Student: The target is ADP-dependent (S)-NAD(P)H-hydrate dehydratase from unclassified Elusimicrobiota.

Target sequence: MKAINITAKYLRPLLPLRVKDSHKGDYGKVLIIAGSRGMTGAAVLAARAALKAGAGLVSVAVPDSEQPIIARAVPEAMTVPLPSKDGAAALKAVRTVLAFEEEKKYDVCLIGPGLSLKGETPEFVRTLLKKIHIPAVVDADALNALSLDGNFDSLKDGPSKIFTPHAGEAVRFFPRGTARPLSGSHAVANEAGRKALLEKLHARLGGICILKGLGTLITDGRRLLRNTSGGPALAKGGSGDVLAGLITGLWAQAGRLKGFTPATALESAALGVYLHGLCGDLAAKSLTSRCVLAGELVDFLPAAFRKIRDM

Starting minibinder sequence: SEKEEQLRELGTEKLQFVEYLIDEMEFFEQVKGRMSEEEQEEFLSDLAQDAEDFGEDFARRLAAIL

Predicted complex (target, then binder):
């Protein structure tokens, strides 16, 4: 596949049109399944990003022992306490998530940021992904939990998914002796190798696959998109959590408006990746690259939206 | 110059590969308790082979630029 650069021209029609959108109550309902003891910041960052992106309702499903931390840090979000063990989601939390899915009628979920791989949490993730009825962004430890099992076929039969691995997370889906990319040493370092890895990952997982890195690549299996925004300011802890939340919030809005189709998933991924990089660029210009925190990326989102509109 | 641009590109690839190695070691430490001794050895051997392959290719590409 030939890579297509993500440009402002491609993205401008995809921007949420709040002035022309008369459905203020229909901006999408997001469920973020994230966080564990010591990793609550990941859930906070993802929730703030989804809210700032314009999601109409954001709930954070978090280990019950950590719920007060999230409730204090993100007053704009609702919280859902999950049964937990040692500060991480327990297997029986699957039932809790499914009950809230049915009650609140969420449009999209995000699974992964800061969940950890402790105890029962990998099985919680895998079981939940088999049973949940709404589209999902699958990030971070949810990707790691999936890669530990080796059974990926059920992922293609369910609701639409956007997978957001960095290089290491992606490689973990390919044991050394099976289907390693052609140039294994370069599969994570250069665009040709990353393209090959991403194509193989999509063949295995389906959905929309994002391979994060310098020049983030995105595929739906038919098209390959290349991000052109961002820089060193994004090399901070929590930057990926902001991206995951941003994509989720954008996807909820686009899916409510246009349907949860492969096209809206790809467009939401592309817009989120480009906006995230642009937030990094704008923050670096204002704060100096060294001094940008992941949470500050969220603060630059309004300026990033305006820049795409005006380009 | 062309040589400077090529060297910067190669340097960027090196940095991305180092980040990959760090991420893989952090992951290994998280999950090694779920692995047999044979699985652990295979993981580390695969990662060592990745590093060796990268080093050989890096040296070859650097020589071609100089």
């Amino acid at each position: 596949m030939k890579a297509i650069n993500i440009t402002a021209k491609y993205l401008r029609p995809l921007l949420p049109l709040r002035v022309k959108d008369s459905h203020k109550g229909d901006y999408g309902k997001v469920l973020i399944i994230a966080g564990s003891r010591g990793m609550t910041g990941a859930a906070v960052l993802a929730a703030r990003a989804a809210l700032k992106a314009g999601a109409g309702l954001v709930s954070v499903a978090v280990p019950d022992s950590e719920q007060p931390i999230i409730a204090r840090a993100v007053p704009e979000a609702m919280t859902v306490p999950l049964p937990s063990k040692d500060g991480a989601a327990a297997l029986k939390a699957v039932r809790t998530v499914l009950a809230f899915e049915e009650e609140k009628k969420y449009d999209v979920c995000l699974i992964g940021p800061g969940l950890s791989l402790k105890g029962e949490t990998p099985e919680f993730v895998r079981t939940l992904l088999k049973k949940i009825h709404i589209p999902a962004v699958v990030d971070a430890d949810a990707l790691n939990a999936l890669s530990l099992d080796g059974n990926f076929d059920s992922l293609k039969d369910g609701p639409s998914k956007i997978f957001t691995p960095h290089a290491g997370e992606a490689v973990r889906f390919f044991p050394r002796g099976t289907a390693r990319p052609l140039s294994g040493s370069h599969a994570v370092a250069n665009e040709a190798g990353r393209k090959a890895l991403l194509e193989k990952l999509h063949a295995r997982l389906g959905g929309i696959c994002i391979l994060k890195g310098l020049g983030t690549l995105i595929t739906d299996g038919r098209r390959l998109l290349r991000n052109t925004s961002g820089g060193p300011a994004l090399a901070k802890g929590g930057s990926g959590d902001v991206l995951a939340g941003l994509i989720t919030g954008l996807w909820a809005q686009a899916g409510r408006l246009k349907g949860f189709t492969p096209a809206t998933a790809l467009e939401s991924a592309a817009l989120g990746v480009y906006l995230h990089g642009l937030c990094g660029d704008l923050a670096a210009k204002s704060l100096t690259s060294r001094c940008v925190l992941a949470g500050e990326l969220v603060d630059f989102l309004p300026a990033a939206f305006r820049k795409i509109r005006d380009m | 110059s062309e040589k400077e641009e090529q060297l910067r590109e190669l340097g960027t690839e090196k940095l991305q590969f180092v980040e990959y190695l760090i991420d893989e070691m952090e992951f290994f430490e998280q999950v090694k308790g779920r692995m047999s001794e044979e699985e652990q050895e295979e993981f580390l051997s695969d990662l060592a082979q990745d590093a060796e392959d990268f080093g050989e290719d890096f040296a070859r590409r650097l020589a071609a630029i100089l």

All structures and binding effects here are computed, not measured.

Would editing the binder's glutamine 16 to phenylalanine, aspartate 46 to glutamate and arginine 61 to glutamine disrupt binding?

Tutor: No, predicted binding looks undisturbed. Phe16 trades a hydrogen bond to target Ala189 for packing against target Gly213 and Leu214. The longer Glu46 pairs with target Arg180 as well as Arg176, while Gln61 loses a marginal contact. Gains and losses may cancel, and the start remains the running best.

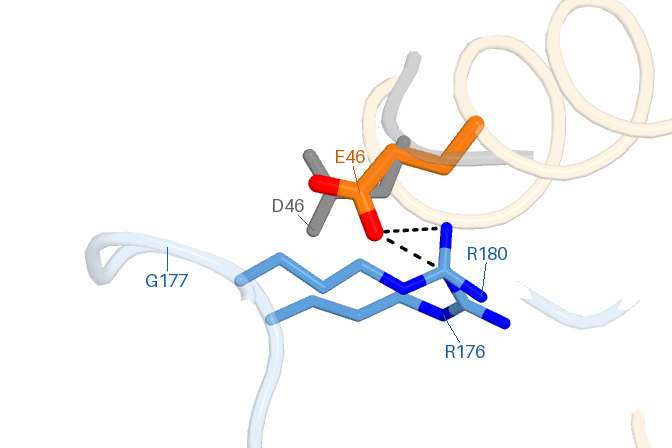
Aspartate 46 to glutamate near target Arg176 and Arg180, with the old side chain gray, the new orange and target residues blue. In every panel, a dashed line is a polar contact in that particular model; some don't hold up in repeat predictions, and the text doesn't count them.

Student: Choose one label for phenylalanine 27 to isoleucine with glutamine 30 to methionine: beneficial, detrimental or neutral.

Tutor: Strongly detrimental, by prediction. Phe27 lies against target Asn144 and Arg172, and isoleucine may not replace its broad ring. However, the variant cannot be placed reliably, and neither edit is isolated. Both are dropped.

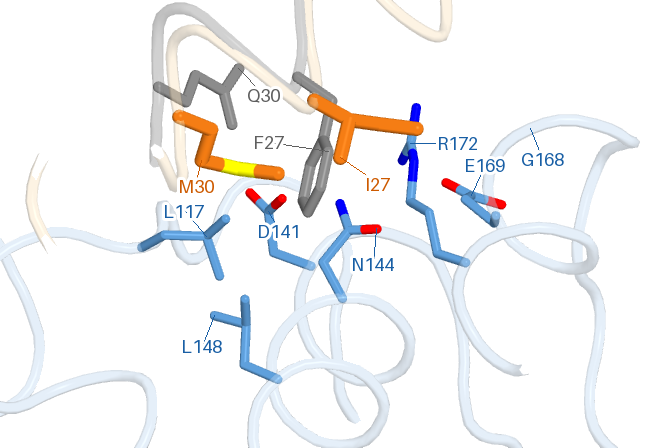
Phenylalanine 27 to isoleucine and glutamine 30 to methionine, overlaid on the earlier pose near target Asp141 and Arg172.

Student: Is it true that aspartate 50 to glutamine would leave binding unaffected?

Tutor: No, predicted binding rises, giving a new running best. Asp50's salt bridge with target Arg180 gives way to Gln50 touching target Ser183 and hydrogen bonding to the backbone of neighboring Gly184. A longer, neutral amide apparently suits this loop.

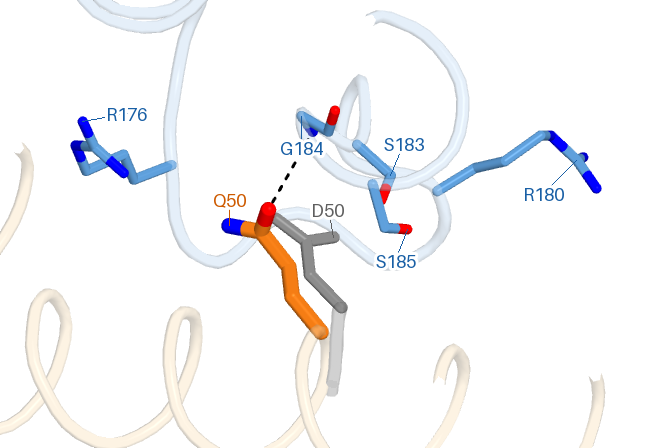
Aspartate 50 to glutamine near target Arg180, Ser183 and Gly184.

Student: Would aspartate 23 to glutamate, phenylalanine 27 to glutamate and aspartate 46 to leucine disrupt binding?

Tutor: Yes, predicted binding is badly disrupted, so none is kept. Asp23 and Asp46 pair with target Arg172 and Arg176, and Phe27 covers target Leu117. No dependable arrangement emerges afterward, perhaps because a charge replaces the ring and leucine cannot form a salt bridge.

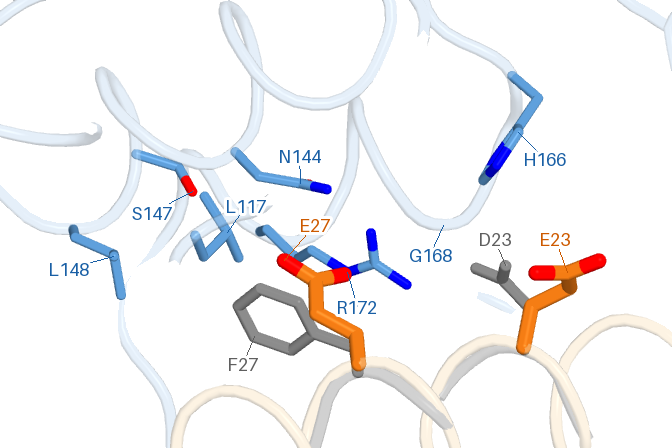
Phenylalanine 27 to glutamate and aspartate 23 to glutamate, overlaid near target Leu117 and Arg172.

Student: Which label fits glutamate 13 to glutamine, glutamate 42 to aspartate and glutamine 50 to methionine?

Tutor: Detrimental in the prediction, so the running best stands. Gln13 still touches target Ala189, while Asp42 shifts from target Arg176 to Gly177. Met50 reaches target Gly184 without glutamine's hydrogen bond, and binder Tyr20 loses that glycine. The missing bond is one plausible cost.

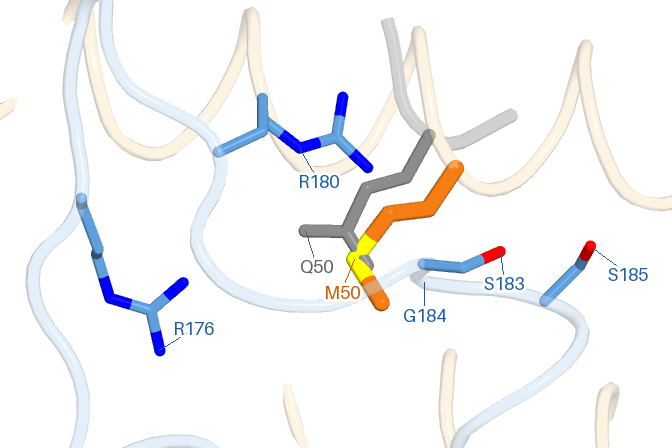
Glutamine 50 to methionine near target Ser183 and Gly184.

Student: Would arginine 34 to isoleucine with glutamine 50 to tyrosine leave binding unaffected?

Tutor: No, predicted binding drops sharply, and both are discarded. Arg34 hydrogen bonds to the target backbone at Leu117 and Gly119, as Gln50 does at Gly184. Isoleucine's side chain cannot do that, and tyrosine may fit poorly, though the new contacts are unresolved.

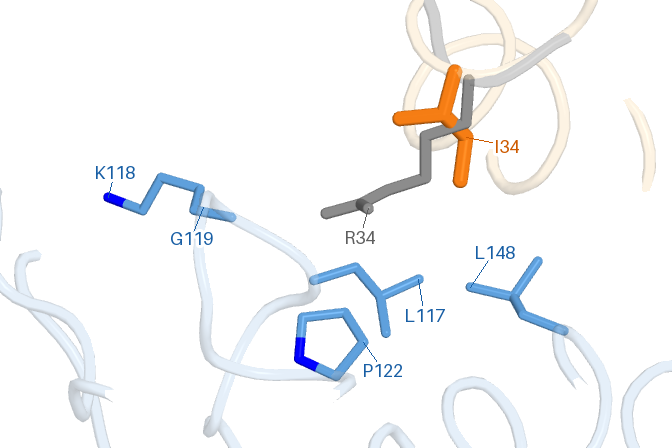
Arginine 34 to isoleucine, overlaid near target Leu117 and Gly119.

Student: Would a round of glutamate 24 to arginine, arginine 34 to isoleucine and glutamate 42 to glutamine disrupt binding?

Tutor: Yes, severe disruption is predicted, and nothing carries forward. Glu24 pairs with target Arg172 and Arg176, which an arginine would probably repel, and Arg34's hydrogen bond donors disappear again. Without a trustworthy structure, the blame cannot be divided.

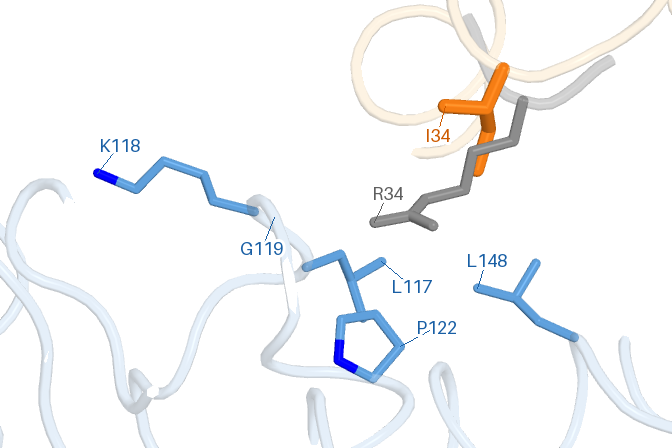
Arginine 34 to isoleucine, overlaid near target Leu117, Lys118 and Gly119.

Student: Beneficial, detrimental or neutral: aspartate 23 to tyrosine, phenylalanine 27 to glutamine and glutamate 42 to aspartate?

Tutor: Heavily detrimental, as modelled, so they are dropped. Asp23's charge and Phe27's ring both vanish from beside target Arg172, and the binder's placement becomes uncertain. Each Phe27 replacement so far fares badly, suggesting the ring matters, although other edits always accompany it.

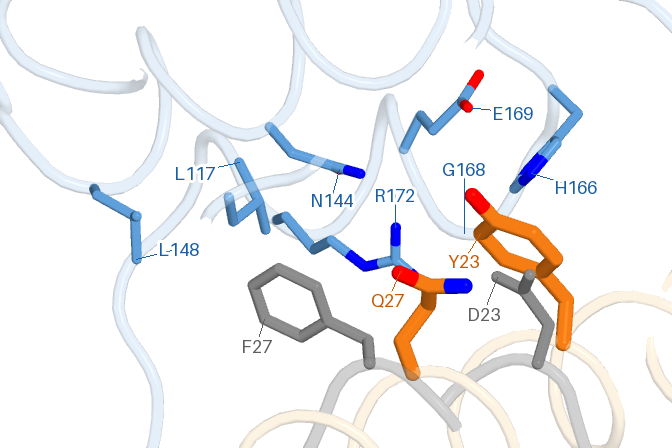
Aspartate 23 to tyrosine and phenylalanine 27 to glutamine, overlaid near target Asn144 and Arg172.

Student: Is binding unaffected by tyrosine 20 to phenylalanine, glutamate 42 to alanine and phenylalanine 54 to valine?

Tutor: No, it is expected to drop, so the running best stays. Phe20 exchanges target Gly184 for Ala167, Val171 and Val188, while Ala42 loses target Arg176. Val54 still meets target Ser185, but binder Phe17 no longer does. Thinner coverage may outweigh the new packing.

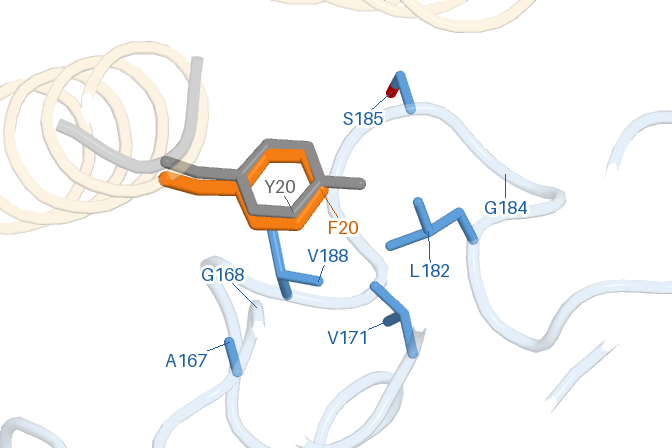
Tyrosine 20 to phenylalanine near target Ala167, Gly168 and Val188.

Student: Would threonine 12 to methionine, glutamine 16 to glutamate and arginine 34 to serine disrupt binding?

Tutor: Yes, computed binding suffers greatly, and none is retained. Thr12 and Gln16 only graze the target, whereas Arg34 bonds to its backbone. Serine may be too short to substitute, but there is no reliable complex to confirm this.

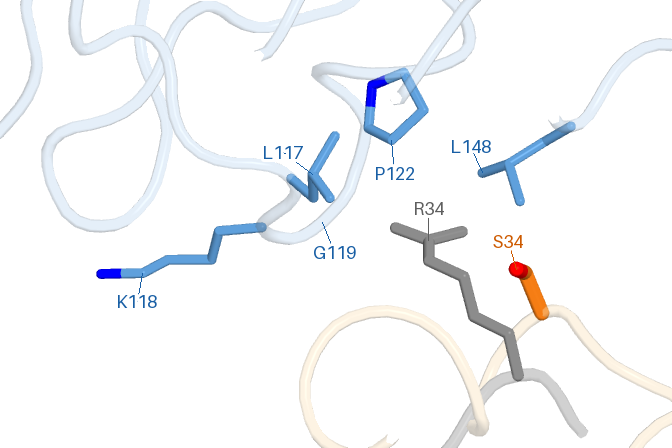
Arginine 34 to serine near target Leu117 and Gly119.

Student: How would you label glutamine 30 to arginine, phenylalanine 43 to tyrosine and aspartate 46 to glutamate?

Tutor: Beneficial, by prediction, and all enter the running best. Arg30 swaps contact with target Leu117 for a salt bridge to target Asp141. Tyr43 stays against target Arg176, and Glu46 pairs with target Arg176 and Arg180. Binder Gln16 gains hydrogen bonds, while Asp23 and Gln50 lose theirs. Charge matching plausibly helps, though Glu46 also appears in the neutral first round.

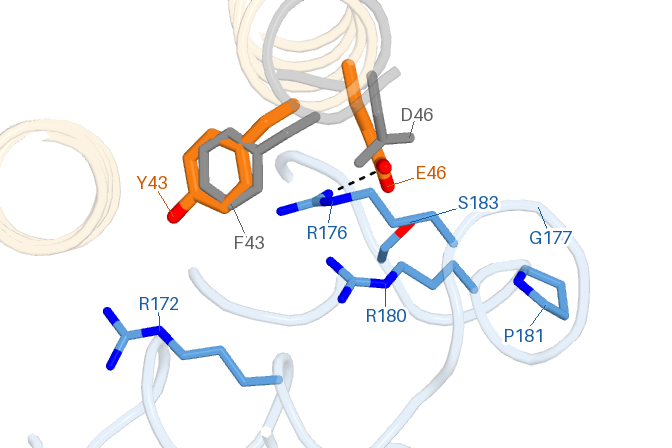
Aspartate 46 to glutamate and phenylalanine 43 to tyrosine near target Arg176 and Arg180.

Student: Is it true that glutamine 16 to arginine with valine 31 to methionine would leave binding unaffected?

Tutor: No, modelled binding rises, and both carry forward. Arg16 keeps the hydrogen bonds to the target backbone at Ala189 and Leu214, packs more widely and pairs with target Glu191, despite the target's positive Arg194 nearby. Met31 rests against target Leu117, which valine only brushes. Either edit could contribute.

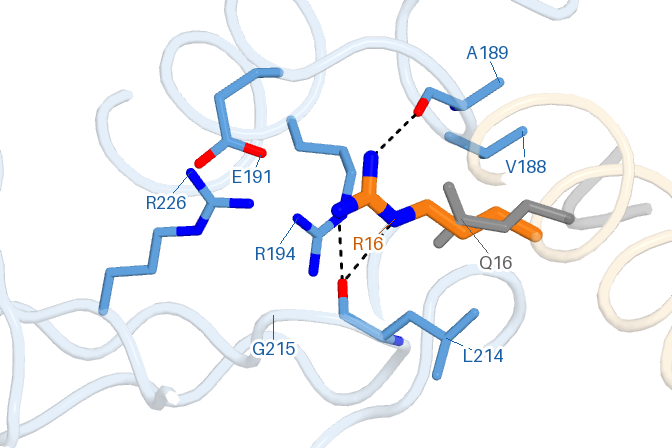
Glutamine 16 to arginine near target Ala189, Glu191, Arg194 and Leu214.

Student: Would valine 18 to glutamate, aspartate 23 to arginine and methionine 31 to valine disrupt binding?

Tutor: No, they enhance predicted binding and become part of the running best. Position 18 has no lasting target contact either way, position 23 stays against target His166, and Val31 largely gives up target Leu117. Binder Glu42 gains a salt bridge to target Arg176, but binder Glu46 loses packing there, and binder Asp57 loses its hydrogen bond to target His186. These contacts do not clearly explain the gain.

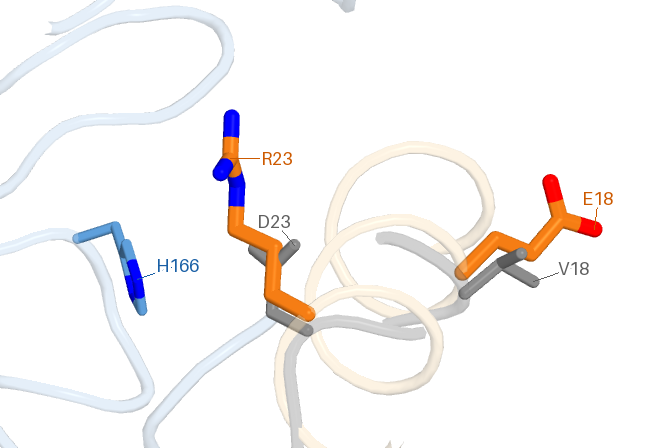
Aspartate 23 to arginine and valine 18 to glutamate, shown with target His166.

Student: Choose a label for arginine 16 to tyrosine, arginine 23 to tyrosine and aspartate 53 to threonine.

Tutor: Very detrimental in the prediction, so they are discarded. Tyr16 still bonds to target Leu214 but loses target Ala189 and Glu191. Tyr23 leaves target His166, and binder Glu42 loses its salt bridge. Added packing, including Thr53 against target Ser185, apparently cannot compensate.

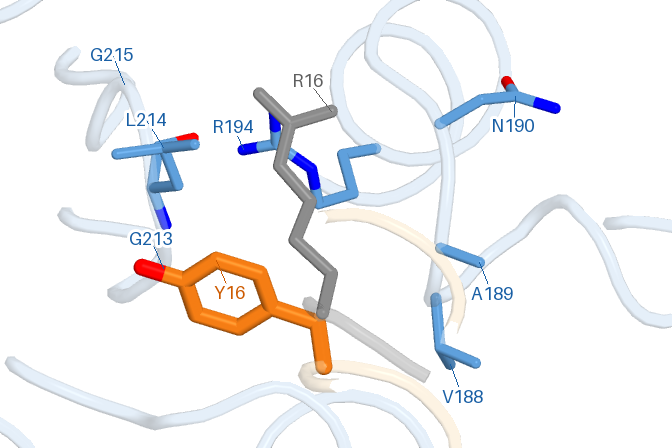
Arginine 16 to tyrosine near target Ala189, Gly213 and Leu214.

Student: Would glutamate 13 to serine, tyrosine 20 to histidine and glutamate 24 to threonine leave binding unaffected?

Tutor: No, predicted binding falls steeply, and the running best holds. Glu13 touches target Ala189 and Asn190, Tyr20 covers target Ala167, Gly168 and Val188, and Glu24 pairs with target Arg172. Smaller side chains without the acidic charge may forfeit these contacts, though the variant's position is uncertain.

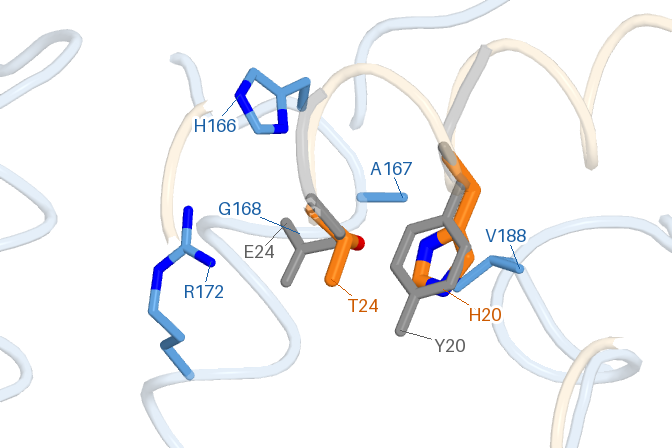
Tyrosine 20 to histidine and glutamate 24 to threonine, overlaid near target Gly168 and Arg172.

Student: Which design is best overall?

Tutor: The one from round thirteen, predicted to be far better than the start. It carries Arg16, Glu18, Arg23, Arg30, Tyr43, Glu46 and Gln50.

Its sequence: SEKEEQLRELGTEKLRFEEYLIREMEFFERVKGRMSEEEQEEYLSELAQQAEDFGEDFARRLAAIL

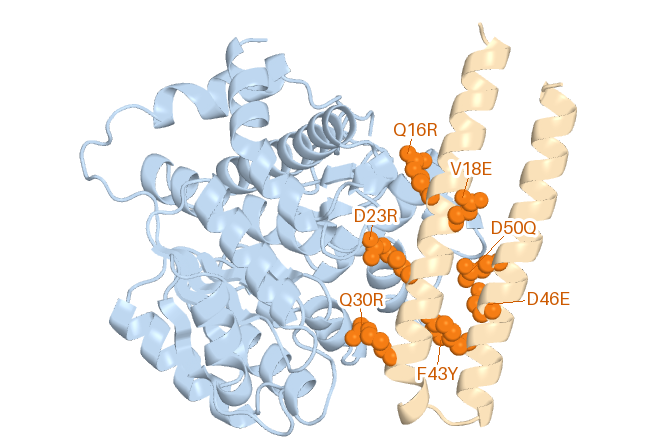
The final complex, with the target pale blue, the binder pale orange and side chains differing from the start as orange spheres.

Student: What does this target want from a binder?

Tutor: The predictions favor an interface carried mainly by the binder's first helix. Aromatic rings provide packing, with Tyr20 over target Gly168 and Val188, and Phe27 against target Leu117, Asn144 and Arg172. Charges are matched locally: Arg16 to target Glu191, Arg30 to target Asp141, and Glu24 to target Arg172. Arg34 supplies a long hydrogen bond donor for the target backbone at Leu117.

On the second helix, they favor an acid such as Glu42 near target Arg176, and glutamine at position 50 beside target Gly184, the only gain traced to a single edit. They argue against shrinking the aromatic residues, replacing Arg16 or Arg34, or removing Glu24's negative charge, although those cautions all come from combined edits.